The binder covers a patch of helices and adjoining loops on a Solirubrobacter diguanylate cyclase with a GGDEF domain, where nonpolar side chains lie beside acidic ones. The binder is a nanobody, and both chains are numbered sequentially rather than by an antibody scheme. Nothing here is measured; all structures and outcomes are predicted.

Target sequence: MNRRFVLPGPDVGRLLLDRLIAEGVRYGRDFALVRISVPLGTADAIAPLLSACLRDADVIVRWEADELLALLPATDRPGAERAAERLRECVDVKIAVGAAHWVGDTAYDLLARAEPKH

Starting nanobody: QVQLVESGGGLVQAGGSLRLSCAASRRDSSIKSMAWFRQAPGKEREFVAKIISSDGATTYGDSVKGRFTISRDNAEYLVYLQMDSLKPEDTAVYYCAAFKKLSLEITPEKVDYWGQGTQVTVSS

This is the structural model for those sequences.
Amino acid sequence: MNRRFVLPGPDVGRLLLDRLIAEGVRYGRDFALVRISVPLGTADAIAPLLSACLRDADVIVRWEADELLALLPATDRPGAERAAERLRECVDVKIAVGAAHWVGDTAYDLLARAEPKH
Amino acid sequence: QVQLVESGGGLVQAGGSLRLSCAASRRDSSIKSMAWFRQAPGKEREFVAKIISSDGATTYGDSVKGRFTISRDNAEYLVYLQMDSLKPEDTAVYYCAAFKKLSLEITPEKVDYWGQGTQVTVSS
């Protein structure tokens, strides 16, 4: 039960991403991420709305000043695309999303593949 | 098409309580939040309270904070407004509203479905 929204910062996001990669390497577990570009100055207000459209196991963090990152454990390529579409449809604010399913990438390459597109 | 039907309105003395209900005619998974608005004679519709369907998070208008509580049942298509410590200025037609998108601004213009309204009259 989500009683209160918390938006972690990029340091927490990187720690979680590195953990997901390590578990993927060791155990072959799928995961995905979505980068979400938001209008200037709106990240703190929009993040709880987007979180309401994600699963309880998913985590959303601040990534850059006007960008959020959603980490999606146990998510394959079709699941990543469905999550990106759900995020686009969930809010009436103009956002750009890019999704990427982990395929053995470094964190850098995975994030680059998820570059938000309009 | 979703129809929203309010019930529970009536006449109550100041300081009293009243509970409004809003029933949707069918389940609609595209509805992301439900809200109550009210309209006093000669005034525009005013936001009262909102509840997000997925996680139950609530938002209240400043004039009703601490006195009104929005809630829902587990079926997510029934929404309630518990109104306590009622004042004469709470007298209005209360409308149930549904939104298909989450928004930073909660305005009547963004409402996708309206109910017909139920009258609440608070006597002094």

Most initial contacts come from the binder's CDR3 loop. Its Lys101, Leu102, Ser103 and Lys110 engage the target between Glu89 and Asp92, and its Leu102 and Leu104 meet target Leu49. In CDR2, Ser54 hydrogen-bonds to the backbone of target Ala52.

## Trial 1: positions 102 and 103

On replacement of Leu102 to His and Ser103 to Lys, predicted binding suffers greatly. Leu102 originally rests against target Leu49 and Cys90, and Ser103 hydrogen-bonds to target Asp92. The variant cannot be placed reliably, so neither replacement can be singled out.

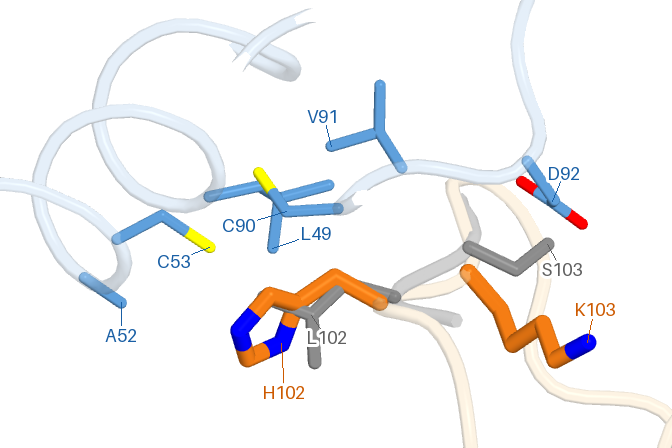
Leu102 to His and Ser103 to Lys near target Leu49, Cys90 and Asp92, with old side chains gray, new ones orange and target residues blue. In every panel, a dashed line is a polar contact in that particular model; the discussion ignores those that don't recur across predictions.

## Trial 2: positions 101 and 102

With Lys101 to Glu and Leu102 to Trp in place, predicted binding falls sharply. Lys101 lies against target Val91 and Asp92 and hydrogen-bonds to the backbone of target Glu89. Glutamate may be repelled there and tryptophan may be too bulky, but no dependable pose emerges to show either.

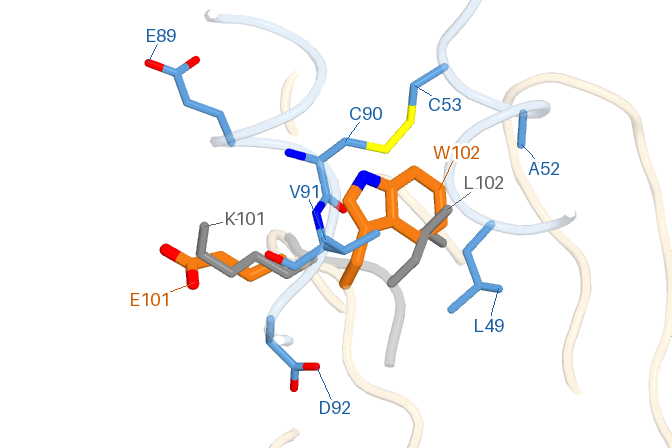
Lys101 to Glu and Leu102 to Trp, overlaid on the earlier pose beside target Leu49, Glu89 and Asp92.

## Trial 3: positions 32 and 101

Changing Lys32 to Ile and Lys101 to Asn renders the modelled binder far less sticky toward the target. Lys32, in CDR1, only grazes target Cys90, so the more engaged Lys101 is the likelier loss. The new contacts are too uncertain to confirm this.

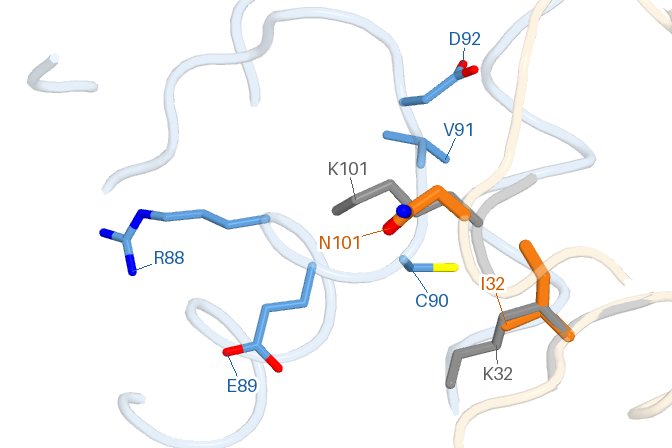
Lys32 to Ile and Lys101 to Asn, overlaid on the earlier pose near target Glu89, Cys90 and Asp92.

## Trial 4: positions 102 and 104

The expectation is that Leu102 to Tyr with Leu104 to Ile greatly weakens binding. Both leucines touch target Leu49, and Leu104 also reaches target Ala45, Ile46 and Val93. Reshaping both may spoil this nonpolar fit, although the variant's placement is unresolved.

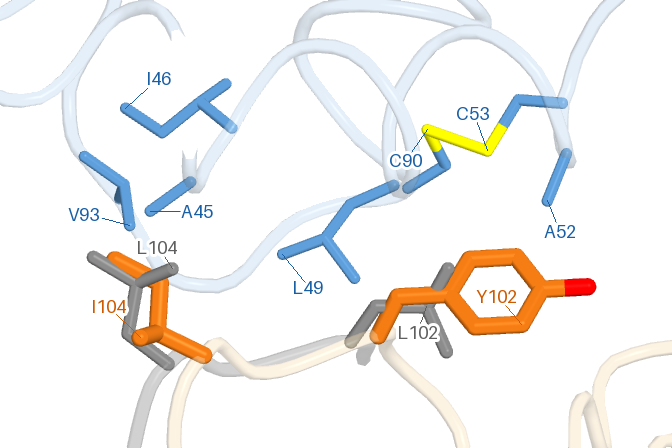
Leu102 to Tyr and Leu104 to Ile beside target Ala45, Ile46, Leu49 and Cys90.

## Trial 5: position 32

The Lys32 to Leu variant is predicted to bind the target better. Leucine packs against target Cys90, which lysine hardly reaches, and a nonpolar side chain plausibly suits cysteine better than a charged one. This variant becomes the working design.

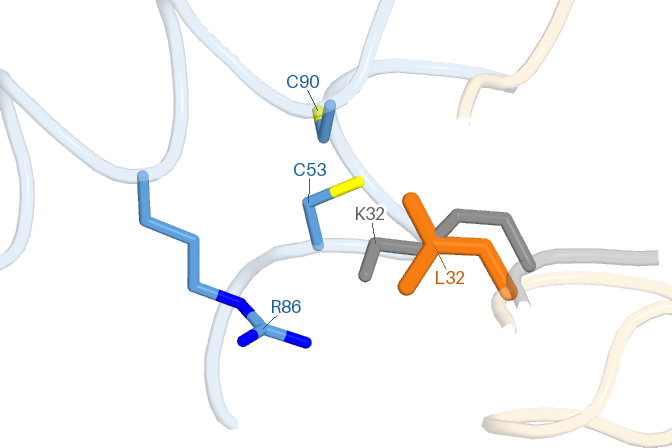
Lys32 to Leu near target Cys53, Arg86 and Cys90.

## Trial 6: positions 57 and 101

On replacement of Ala57 to Ser and Lys101 to Asp, computed binding suffers severely. Ala57, in CDR2, merely brushes target Asn2, whereas Asp101 would bring negative charge toward target Glu89 and Asp92. Repulsion is plausible, but no trustworthy pose is available.

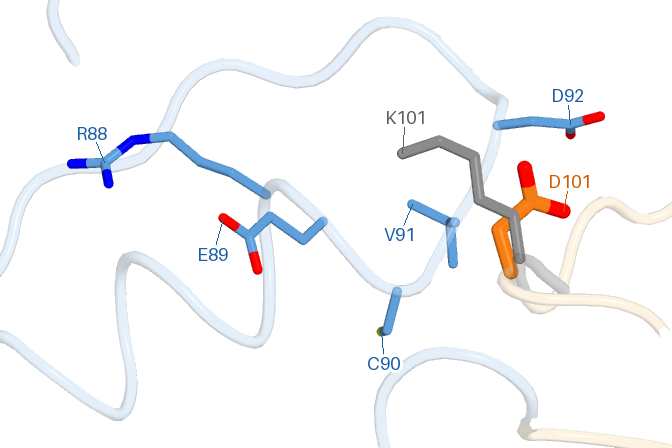
Lys101 to Asp, overlaid on the earlier pose beside target Glu89, Val91 and Asp92.

## Trial 7: position 58

With Thr58 to Gln in place, predicted binding stays about level. In CDR2, a hydrogen bond to target Asn2 gives way to glancing contact with target Met1 and Asn2, suggesting that the bond contributes little. The working design keeps threonine.

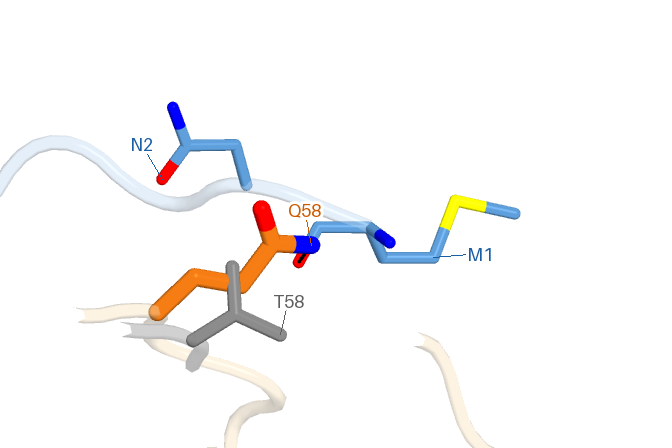
Thr58 to Gln beside target Met1 and Asn2.

## Trial 8: position 52

Changing Ile52 to Trp leaves the binder with far less predicted affinity. This CDR2 isoleucine lightly touches target Ala52. There may be no room for an indole ring, although the variant's contacts cannot be assigned.

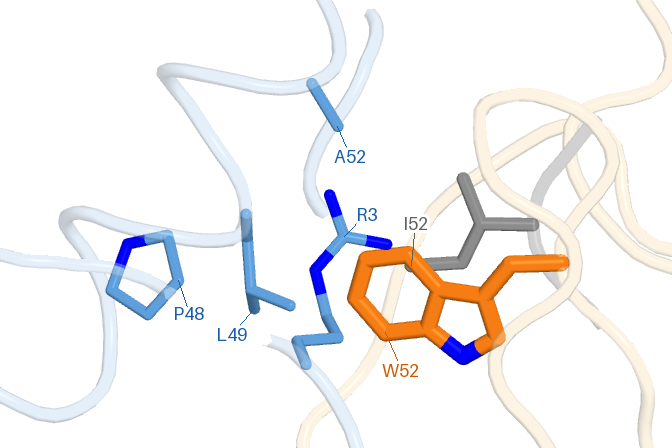
Binder Ile52 to Trp near target Pro48, Leu49 and Ala52.

## Trial 9: position 102

Leu102 to Phe is expected to weaken binding. Phenylalanine keeps the backbone hydrogen bonds with target Cys90 and Asp92, and extends the packing from target Leu49 to Ala52 and Cys53. However, binder Leu104 loses target Ile46, so the ring seems to gain contacts at a neighbour's expense.

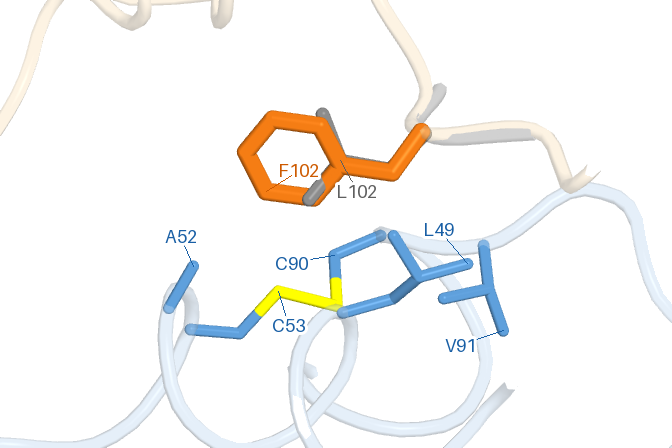
Leu102 to Phe among target Leu49, Ala52, Cys53 and Cys90.

## Trial 10: positions 56 and 104

The variant with Gly56 to Asp and Leu104 to Lys is predicted to bind far worse. In CDR2, the Gly56 backbone hydrogen-bonds to target Asn2, while Leu104 covers the target's nonpolar patch around Ile46. Burying a charge or losing glycine's flexibility could be costly, but the modelled complex is too uncertain to say.

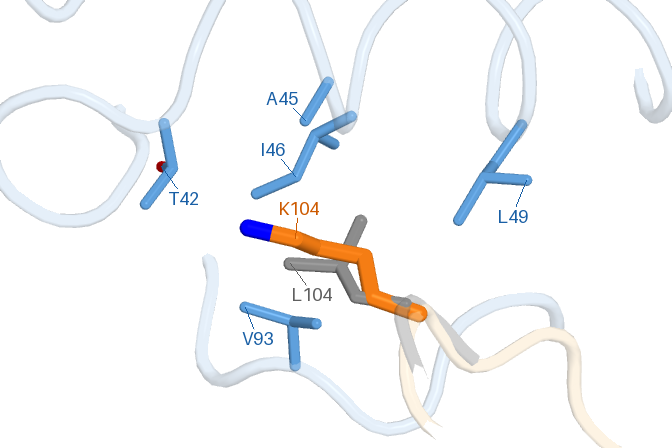
Leu104 to Lys, overlaid on the earlier pose beside target Ala45, Ile46, Leu49 and Val93.

## Trial 11: position 55

On replacement of Asp55 to Asn, predicted binding improves. Either residue only skims target Ala52 from CDR2, so the contacts do not explain the gain, though removing a negative charge may help. Asn55 joins the working design.

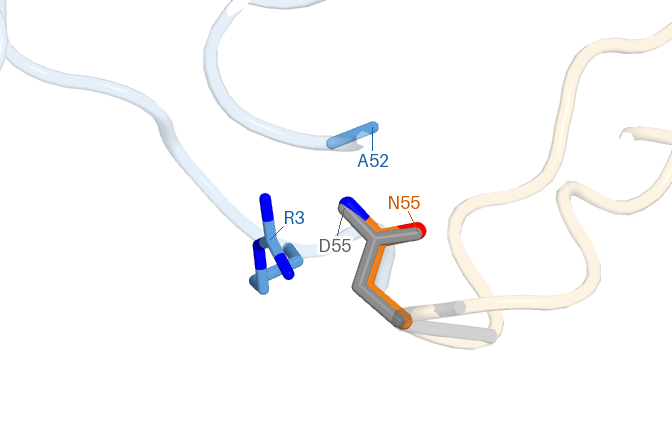
Asp55 to Asn near target Arg3 and Ala52.

## Trial 12: position 102

With Leu102 to Tyr in place, computed binding falls steeply. Tyrosine preserves the backbone bonds and adds packing against target Ala52, Cys53 and Cys90. Meanwhile, binder Lys101 loses a salt bridge that it makes to target Glu89 in the working design, and binder Leu104 loses target Leu49. Again, a ring appears to unsettle the loop.

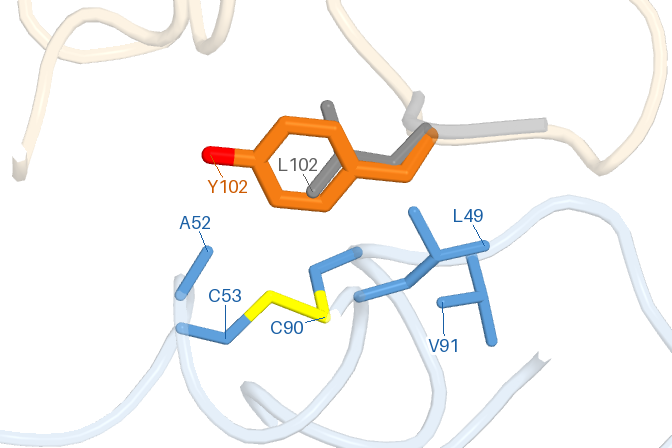
Leu102 to Tyr among target Leu49, Ala52, Cys53 and Cys90.

## Trial 13: positions 102 and 103

Changing Leu102 to Phe and Ser103 to Asn renders the modelled binder much less sticky. Phenylalanine gains the same contacts as tyrosine, with the same losses at binder Lys101 and Leu104. Asn103 also lacks serine's hydrogen bond to target Asp92, which may add to the cost.

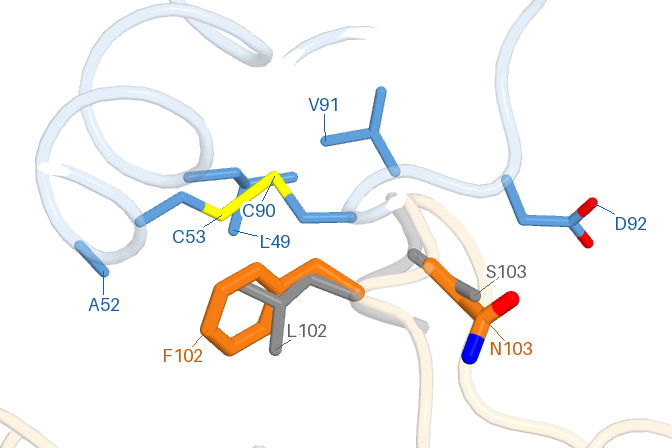
Leu102 to Phe and Ser103 to Asn near target Leu49, Cys90 and Asp92.

## Trial 14: positions 99 and 104

The expectation is that Phe99 to Leu with Leu104 to Ile strengthens binding. Position 99, in CDR3, has no lasting target contact before or after. Ile104 retains target Ala45 and Ile46 but gives up Leu49 and Val93. The contacts leave the gain unexplained, and both replacements enter the working design.

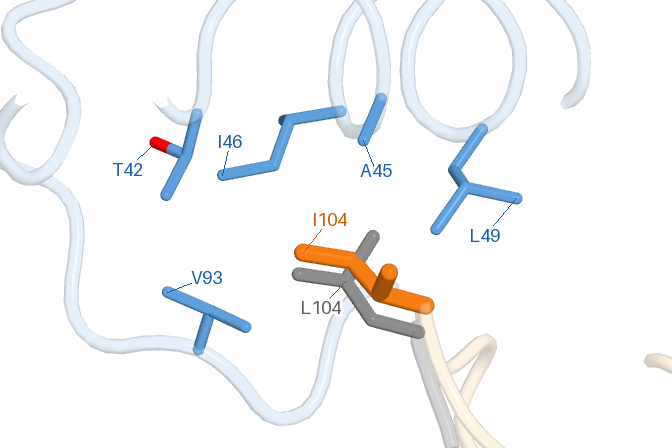
Leu104 to Ile beside target Ala45, Ile46, Leu49 and Val93.

## Trial 15: positions 28 and 104

The variant with Asp28 to Thr and Ile104 to Leu is predicted to bind worse. Leucine regains target Leu49, while position 28, in CDR1, makes no consistent contact either way. Together with trial 14, this suggests a preference for isoleucine here, though neither trial isolates it.

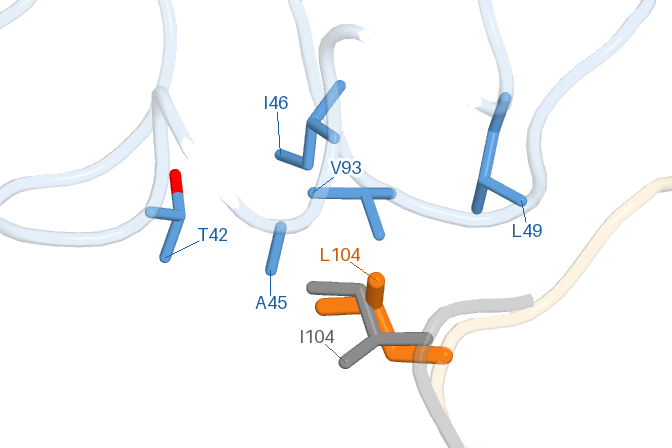
Ile104 to Leu beside target Ala45, Ile46 and Leu49.

## Trial 16: positions 54 and 103

On replacement of Ser54 to Ile and Ser103 to Asp, predicted binding suffers heavily. Ile54 trades the hydrogen bond to target Ala52 for packing. Asp103 puts a negative charge against target Asp92, which loses both its hydrogen bond from serine and its salt bridge with binder Lys110. Repulsion probably contributes, but either replacement could matter.

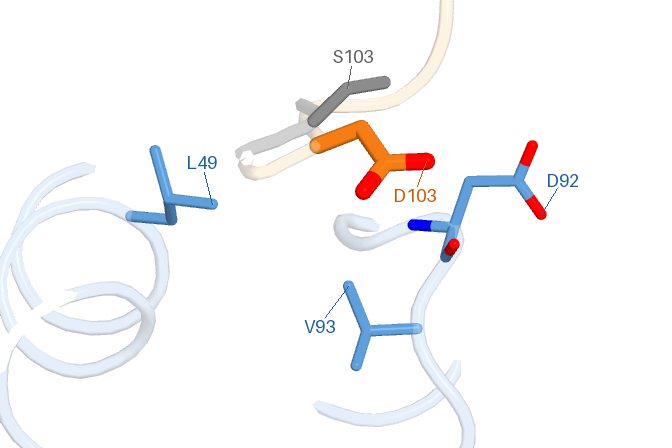
Ser103 to Asp near target Leu49, Asp92 and Val93.

## Trial 17: position 53

With Ser53 to Thr in place, modelled binding stays roughly level. Neither residue steadily touches the target from this CDR2 position, which may be why the extra methyl group is tolerated. The working design keeps serine.

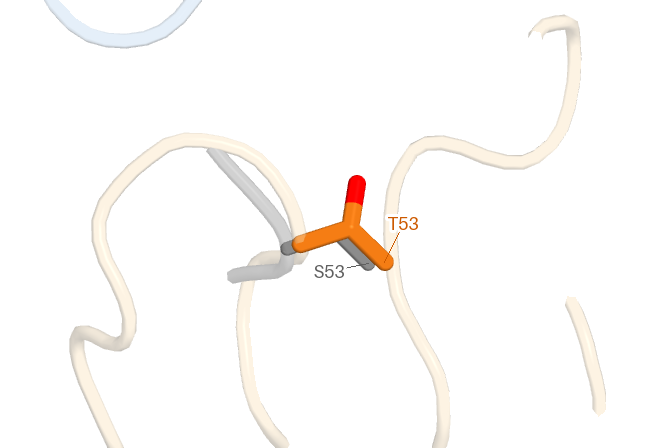
Ser53 to Thr, with no target residue near enough to draw.

## Trial 18: positions 50 and 106

Changing Lys50 to Arg and Ile106 to Val gives the binder greater predicted affinity. Position 50, in CDR2, still only grazes target Leu49, and position 106, in CDR3, still has no stable contact. Binder Ile104 newly reaches target Thr42, perhaps through a shift of the loop. Both replacements are kept, with their separate effects unknown.

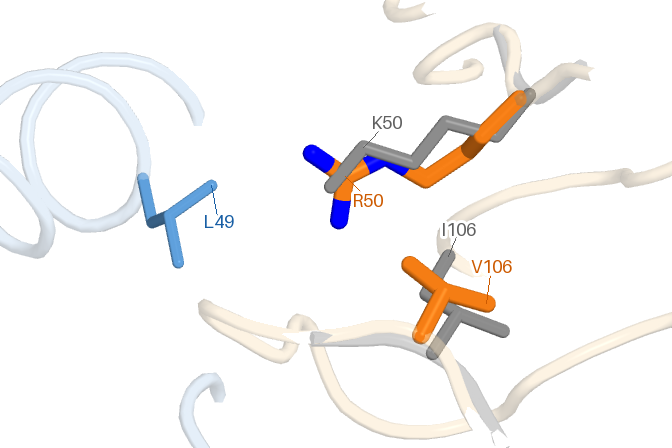
Lys50 to Arg and Ile106 to Val, shown with target Leu49.

## The resulting design

The best design carries Lys32 to Leu, Lys50 to Arg, Asp55 to Asn, Phe99 to Leu, Leu104 to Ile and Ile106 to Val. It is predicted to bind far better than the starting nanobody, and its interface is modelled with confidence.

Final sequence: QVQLVESGGGLVQAGGSLRLSCAASRRDSSILSMAWFRQAPGKEREFVARIISSNGATTYGDSVKGRFTISRDNAEYLVYLQMDSLKPEDTAVYYCAALKKLSIEVTPEKVDYWGQGTQVTVSS

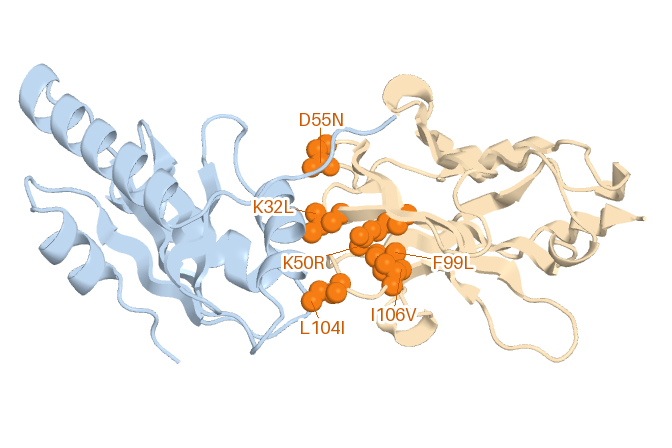
The final complex, with the target pale blue, the binder pale orange and side chains that differ from the start as orange spheres.

The predictions favor a binder that holds the target's Glu89 to Asp92 stretch with CDR3. Lys101 supplies a long, positive side chain, Leu102 pairs with the target backbone while resting on target Leu49, and Ser103 and Lys110 offer target Asp92 a hydroxyl and a positive charge. Aliphatic residues suit the flanks, with binder Leu32 on target Cys90, Ile52 on target Ala52, and Ile104 on target Thr42 and Ala45. The small, polar Ser54 retains its bond to the target backbone.

The predictions disfavor aromatic rings at binder position 102, even when they add contacts, and tryptophan at binder position 52. On the weaker evidence of paired replacements, they also argue against losing Lys101 or Ser103, placing acids near target Asp92, or putting lysine at 104. The favored changes keep the central hydrogen bonds intact and adjust the residues around them.